A phenylalanine on a surface loop was the landmark of this site, with two helices of the starting binder gathered around its ring. The target was the putative N-acetylmannosamine-6-phosphate 2-epimerase from Malacoplasma penetrans, and the design was a 66-residue minibinder. Nothing here was made or assayed, so all structures and outcomes are computed predictions.

Target sequence: MKDVILRKIKNNLVVSCQAVGEETLNNDIAITLMAKACLEGGAKVLRLSQYSHIKSIKSISGKTPIIGLIKSNYENSEVIITPSIKEVDLLLSLNVDCIAIDATNRKRPSETLEVIFKYCREKSPNTLLMADCATIDDVKNADKLGFDLIGTTLRGYTKETFGKSNMDNDYSFIKECLSSIKTPLIAEGGIWEPYQVKDLLDLGCFAVVVGSAITRPKEITKYFLKALDN

Starting binder: MTEKDRVREFFESDEGKAALKEYAESSKSKSKKSSIDDFDLNNENDMDILREIAVKALKKMGLYKV

Modelled complex:
């Protein structure tokens, strides 16, 4: 069961199809049509957020593997991606194929990462777990804990890594991750061009996630408009 | 593109400018630094302040797009 999902993800593009907060596409209808269009374009795996969006997209996604997460904003924590068992329970009720969890060493609103990990394994041993990481120490810790997939997702989104990128210095962070762990690595964050997807798979990444460059027209428009800057 | 270039780029955006304005109006700002040009990106204390402002802004404004 896990092996079937892993084979579908391996050597593939994962399309992250998300909208939150005040984003124009933050509604069930808009995000579902976006996901449907990506599937028509040949997407084989989706990364999705929020309970109602995942539920709506599952009604049209068929057997497509889903990496699910819930973004919650707690005042006492900088952790937003699946920060507690509360969010895990929502994702379990949706029967997603994989749960993505912030695996940084930042304070969580309730349980520790180890408690959340053990809870997931006890409640649903056949659900894949993806660790969303920012630093090499995060990556090594997630590998030691036993996550099924490790992602570079939070590079540039934590205090320690703000300003850094997965694209820096000829993928030096990605190369360091690949040499440091046995767990399949998924490259995610700051990937804008098809040649970068090929580069990352050639380096040995298990899969590559692209989000904004496919599914956020506001960011895509800003990207192209940079050509008009002096 | 360097780390410092990305930090500057964020604080030149509309979202980053708003975050700096809020910082300059707060009780924590001694010098009312309200533009990225008021910070020395070679100074680690200034960089730590900017990193803190940026991460709080990303969280608060829902700019966390991963």
């Amino acid at each position: 069961m896990k092996d079937v999902i892993l084979r579908k993800i391996k050597n593939n593009l994962v399309v992250s199809c998300q909208a939150v907060g005040e984003e124009t596409l933050n509604n069930d209808i808009a995000i579902t049509l976006m996901a449907k269009a990506c599937l028509e374009g040949g997407a084989k795996v989706l990364r999705l957020s929020q309970y109602s969006h995942i539920k709506s997209i599952k009604s049209i996604s068929g057997k497509t593997p889903i990496i699910g997460l819930i973004k919650s904003n707690y005042e006492n924590s900088e952790v937003i991606i699946t920060p507690s068992i509360k969010e895990v329970d929502l994702l379990l009720s949706l029967n997603v194929d994989c749960i993505a969890i912030d695996a940084t060493n930042r304070k969580r609103p309730s349980e520790t990462l180890e408690v959340i990990f053990k809870y997931c394994r006890e409640k649903s041993p056949n659900t894949l777990l993806m660790a969303d990481c920012a630093t090499i120490d995060d990556v090594k810790n997630a590998d030691k804990l036993g996550f099924d997939l490790i992602g570079t997702t939070l590079r540039g989104y934590t205090k320690e890594t703000f300003g850094k990128s997965n694209m820096d210095n000829d993928y030096s962070f990605i190369k360091e991750c690949l040499s440091s762990i046995k767990t399949p690595l998924i490259a995610e964050g700051g990937i804008w061009e098809p040649y970068q997807v090929k580069d990352l798979l050639d380096l040995g990444c298990f899969a590559v996630v692209v989000g904004s460059a496919i599914t956020r027209p506001k960011e895509i428009t800003k990207y192209f408009l940079k050509a008009l800057d002096n | 593109m360097t780390e410092k270039d990305r930090v500057r780029e964020f604080f030149e955006s509309d979202e980053g400018k708003a975050a700096l304005k809020e910082y300059a109006e707060s009780s924590k700002s001694k010098s009312k630094k309200s533009s990225i040009d008021d910070f020395d990106l070679n100074n680690e204390n200034d960089m730590d302040i900017l990193r803190e402002i940026a991460v709080k802004a990303l969280k608060k404004m829902g700019l966390y797009k991963v």

Each mutant was built on, and compared with, the best design so far, which I call the baseline.

The first mutant combined M to E at position 1 with V to H at position 66. M1 only grazed target D168, while V66 lay against target T153 and Y157 and hydrogen-bonded through its backbone to Q18. Carrying both mutations, the binder was predicted to bind like the baseline. E1 found no lasting partner, and H66 kept the valine's contacts while adding hydrogen bonds to target K71 and T153, for no apparent net gain.

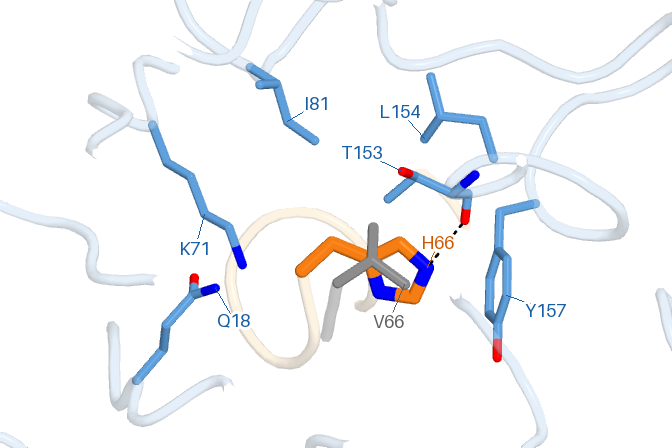
V to H at position 66 near target Q18, K71, T153 and Y157, with the old side chain gray, the new one orange and target residues blue. Only one of the repeated predictions is pictured each time, with dashes for its possible hydrogen bonds; a bond that most other predictions lack is treated as absent in the text.

Next came A to Y at position 57, a helix 3 residue with no persistent target contact. For this variant, predicted affinity stayed level. The tyrosine did not engage the target either, which probably explains why its bulk mattered little.

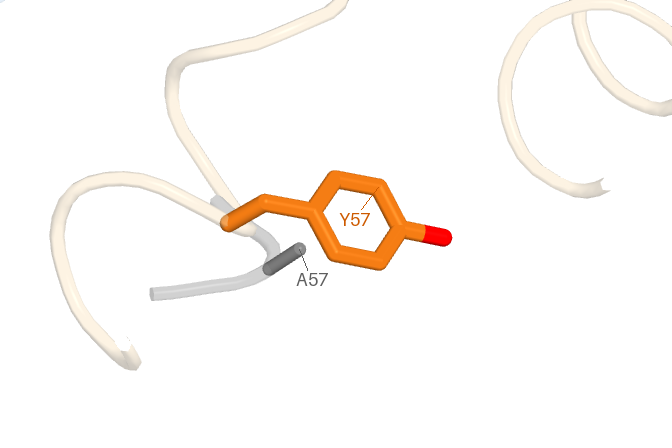
A to Y at position 57, with no target residue near enough to show.

R to H at position 6 replaced a helix 1 arginine that rested on target G163 and S165, hydrogen-bonded to the G163 backbone and formed a salt bridge with D168. The variant was modelled to bind about as well. Histidine kept the packing and hydrogen-bonded to target D168, apparently an adequate substitute.

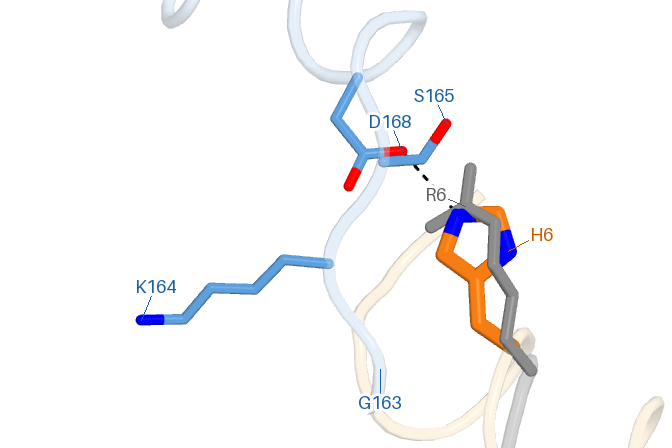
R to H at position 6, with target G163, K164, S165 and D168.

F to L at position 10 removed a helix 1 ring that sat against target F162. The predicted effect on binding was a slight impairment. Leucine still reached F162, but a smaller aliphatic side chain may cover that ring less well.

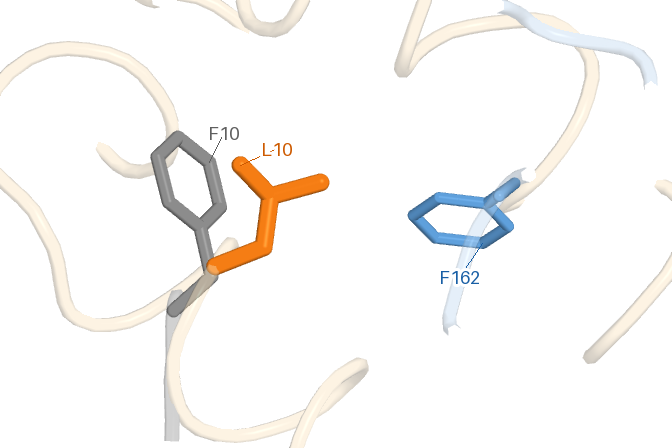
F to L at position 10, beside target F162.

Still on the starting design, K to G at position 65 altered the binder's tail. The lysine had leaned on target R216, bonded to it through the backbone and paired with target E219. With this mutation, the binder was predicted to bind better, and it became the baseline. Glycine only brushed target Y157, S212 and R216, but neighbouring contacts shifted, with binder G62 replacing Y64 as a backbone partner of target K71. Removing a long, positive side chain beside R216 may have let the tail settle more comfortably.

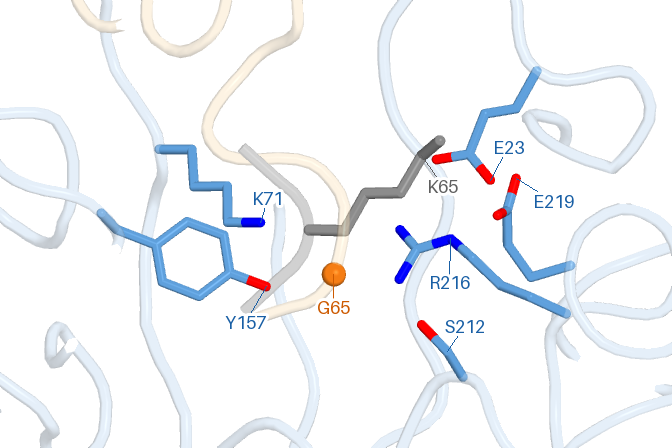
K to G at position 65, with target K71, Y157, S212, R216 and E219.

F to M at position 10 was then paired with G to S at position 65, changing both the ring against target F162 and the lightly engaged glycine. Computed affinity fell sharply, and the pair was dropped. M10 still met F162, and S65 gained packing on target Y157 and a backbone hydrogen bond to R216, so the new contacts do not explain the loss. Lost aromatic character or a stiffer tail could be responsible, but neither mutation was tried alone.

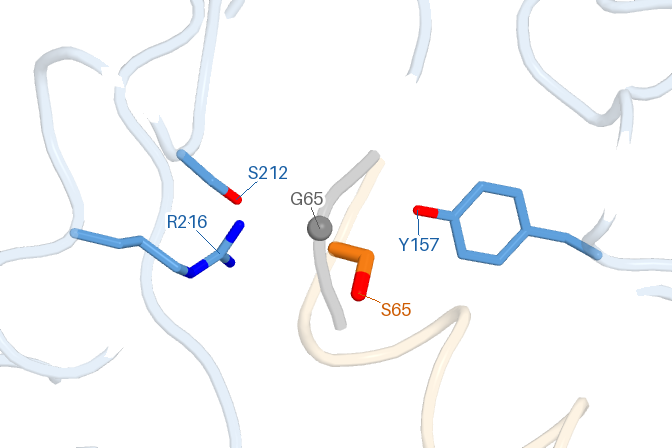
G to S at position 65, with target Y157, S212 and R216.

A to G at position 54 and V to A at position 55 came together in helix 3. A54 had touched target F162, and V55 had touched target E78, T158 and K159. This variant was predicted to bind slightly better and was carried forward. G54 hardly reached F162, A55 kept T158 and K159, and binder E52 and K59 gained packing on target K159 and E78, respectively. Smaller side chains perhaps let the helix sit closer, though the credit belongs to the pair.

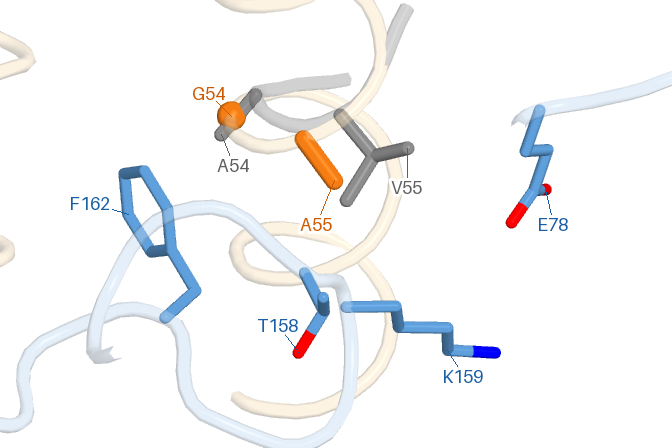
A to G at position 54 and V to A at position 55, with target E78, T158, K159 and F162.

R to K at position 51 changed a helix 3 residue lying against target K159 and F162. The prediction was a slight improvement, making this the new baseline. Lysine kept only the F162 contact. It may have preserved useful packing while easing the crowding of positive charges near target K159.

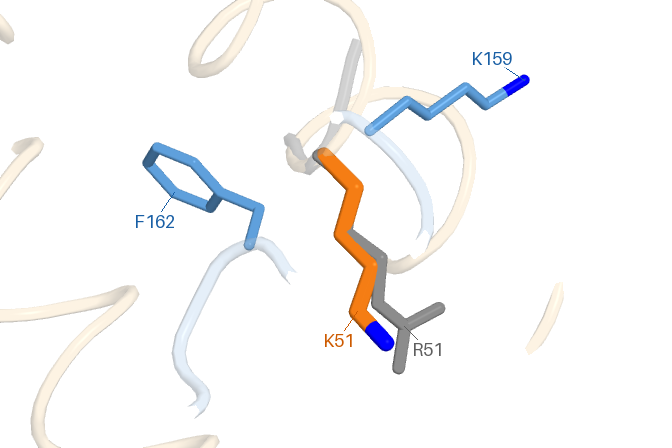
R to K at position 51, with target K159 and F162.

K to N at position 56 replaced a helix 3 lysine that had no stable partner on the target. Carrying it, the binder was expected to bind like the baseline. Asparagine found no partner either, consistent with a position outside the interface.

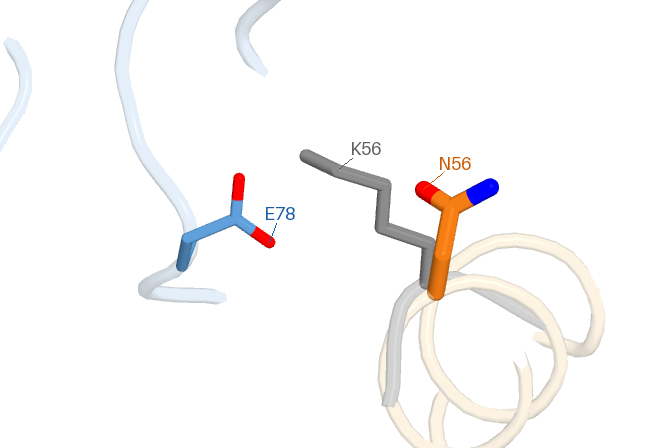
K to N at position 56, with target E78.

E to D at position 9 shortened a helix 1 side chain that formed a salt bridge with target K226. Modelled affinity held level. Aspartate lost the bridge, suggesting that it contributed little, as is common for ion pairs exposed to water.

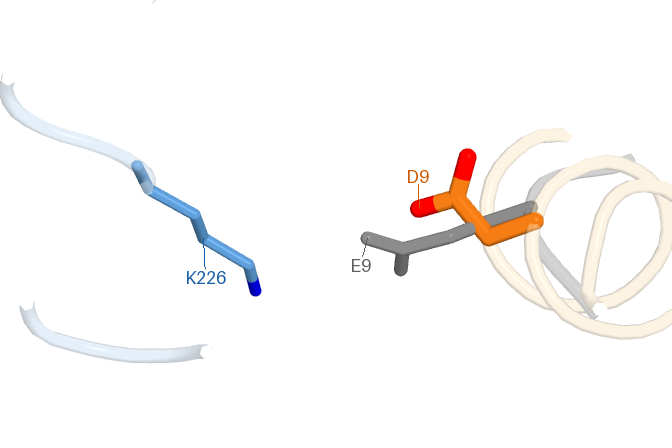
E to D at position 9, with target K226.

Another mutant joined E to W at position 9 with G to F at position 54, replacing the partner of target K226 and the glycine that skimmed target F162. It was predicted to bind far worse. W9 lay on K226 and F54 on target Y157 and F162, but binder D48 and A55 lost their contacts with target K159, and binder L58 lost F162. The ring at 54 plausibly wedged helix 3 out of place, although the tryptophan cannot be cleared of blame.

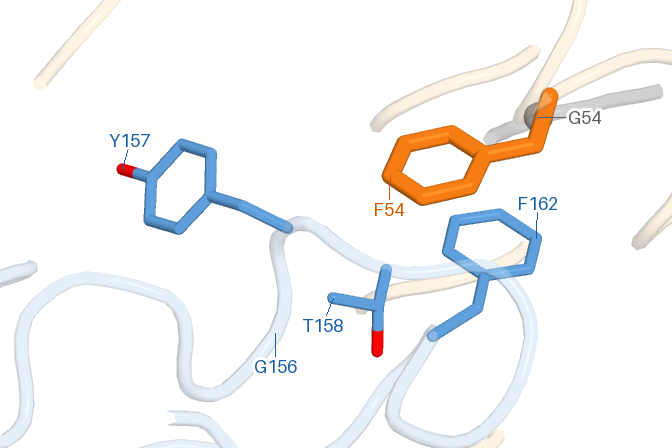
G to F at position 54, with target G156, Y157, T158 and F162.

D to K at position 48 came with G to D at position 65. D48 had formed a salt bridge with target K159, and G65 had made only glancing contacts. For predicted binding, this was probably a wash. K48 had no regular partner, whereas D65 hydrogen-bonded to target Y157 and S212. A loss and a gain may have cancelled, or both may have been small.

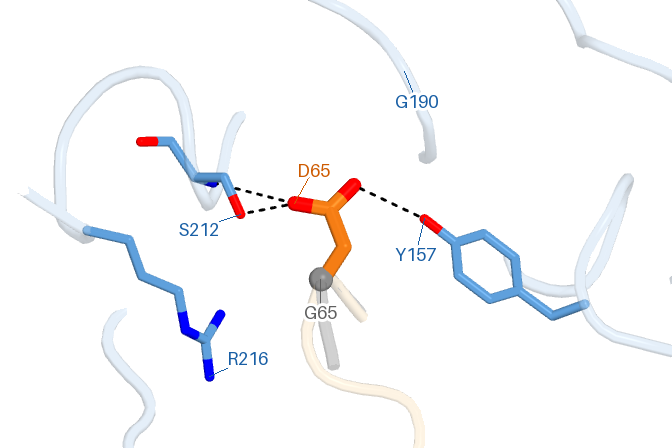
G to D at position 65, with target Y157, G190, S212 and R216.

E to Q at position 3 neutralized a helix 1 residue that touched target G163 and paired with K164. With glutamine there, the binder was computed to bind like the baseline. Q3 rested on both residues and hydrogen-bonded to the target F162 backbone, possibly making up for the salt bridge.

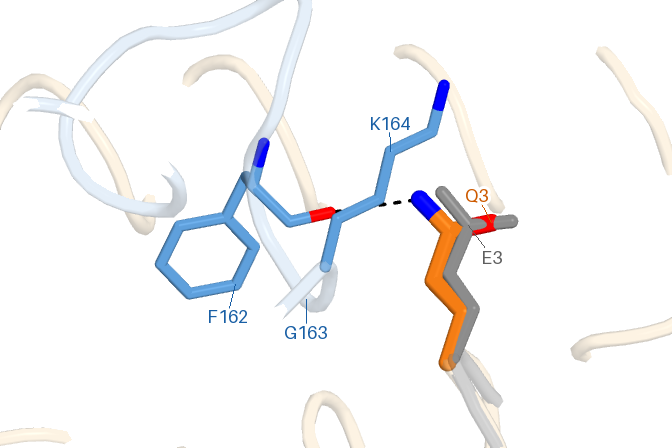
E to Q at position 3, with target F162, G163 and K164.

F to W at position 10 enlarged the ring facing target F162. Predicted affinity was essentially unchanged. Tryptophan kept that contact, which, alongside the leucine and methionine mutants, suggests a preference for an aromatic side chain with no reward for extra size.

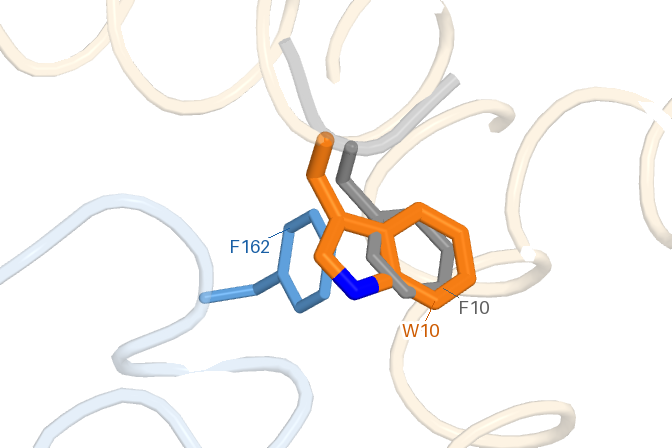
F to W at position 10, beside target F162.

K to L at position 51 swapped out the lysine lying on target F162. The variant was modelled to bind worse. Leucine still touched F162, but binder F11 no longer did. A branched side chain may have disturbed the cluster around that ring in a way that long, flexible lysine and arginine did not.

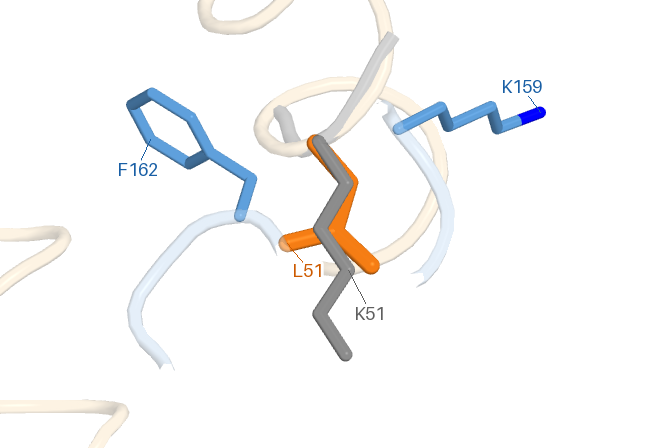
K to L at position 51, with target K159 and F162.

R to D at position 6 was combined with Y to Q at position 64. R6 had engaged target G163, S165 and D168, while Y64 lay against target E23, R216 and E219 and hydrogen-bonded to Y157 and E219. The computed verdict was a probable draw. D6 kept G163 but sat near the like charge of D168, and Q64 hydrogen-bonded to target Y157, S212 and R216. The new tail bonds may have offset the repulsion.

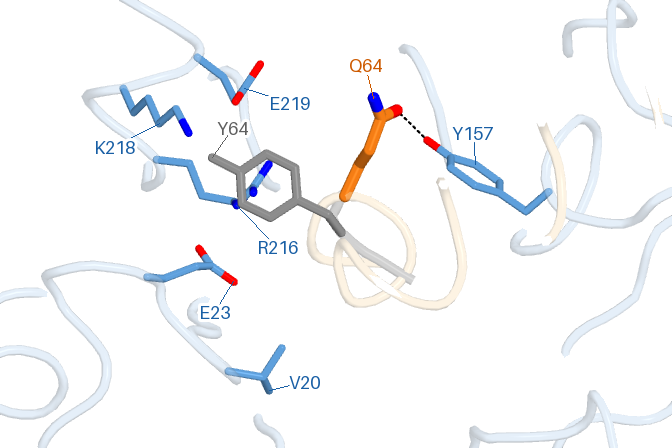
Y to Q at position 64, with target E23, Y157, R216 and E219.

K to Y at position 56 again replaced the lysine that lacked a lasting target contact. Carrying tyrosine, the binder was predicted to match the baseline. The ring stayed unengaged, as asparagine had, so this position seemed to matter little.

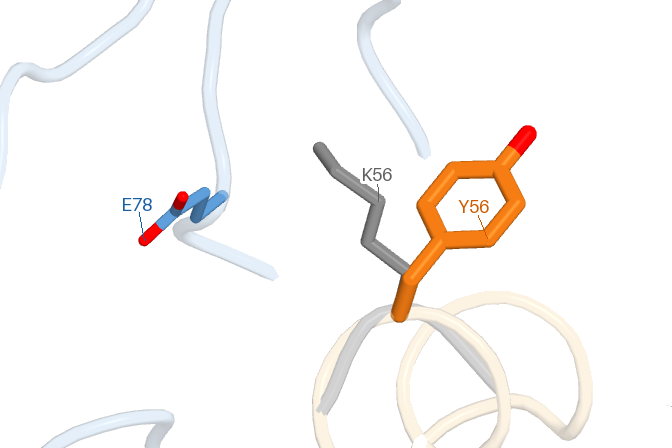
K to Y at position 56, with target E78.

K to E at position 59 reversed the charge of a helix 3 residue that lay on target N73, E78 and I80 and hydrogen-bonded to the Y74 and S77 backbones. Expected affinity stayed level. Glutamate kept the packing on E78 and I80, but lost those bonds and put a negative charge beside E78. The contacts do not explain that tolerance.

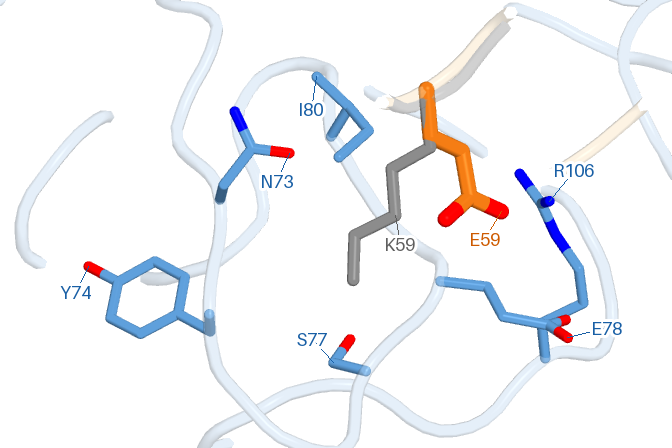
K to E at position 59, with target N73, Y74, S77, E78 and I80.

The best design overall carried R to K at position 51, A to G at position 54, V to A at position 55 and K to G at position 65. It was predicted to bind far better than the start, and its interface was modelled with confidence.

Final binder: MTEKDRVREFFESDEGKAALKEYAESSKSKSKKSSIDDFDLNNENDMDILKEIGAKALKKMGLYGV

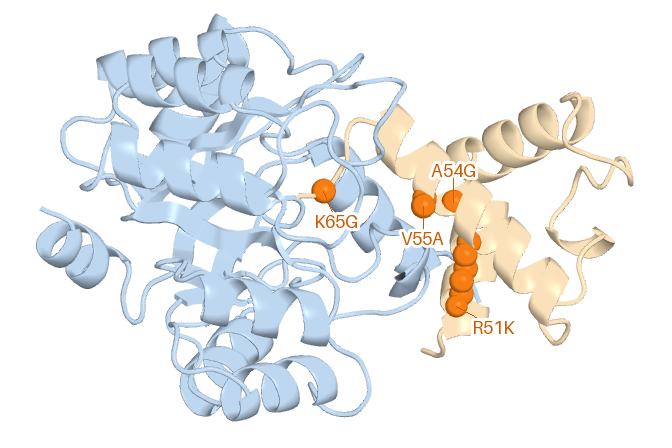
The final complex, with the target pale blue, the binder pale orange and the side chains that differ from the start as orange spheres.

Taken together, the predictions favored a binder that surrounded target F162, here with V7, F10, F11, K51 and L58. Position 10 did best with an aromatic ring, position 51 with lysine, and positions 54 and 55 as a small pair. Binder D48 and E52 supplied acidic partners for target K159, and the tail from 62 to 66 made backbone hydrogen bonds to target K71, Y157, Q18 and R47. In that tail, glycine at 65 was favored over lysine, and aspartate was tolerated in a double mutant.

The charged binder residues at 3, 6, 9 and 59 were replaceable in the mutants tried, and changes at 56 and 57 offered nothing. The predictions argued against leucine at 51 and, mildly, at 10. They argued most strongly against two combinations: methionine at 10 with serine at 65, and tryptophan at 9 with phenylalanine at 54.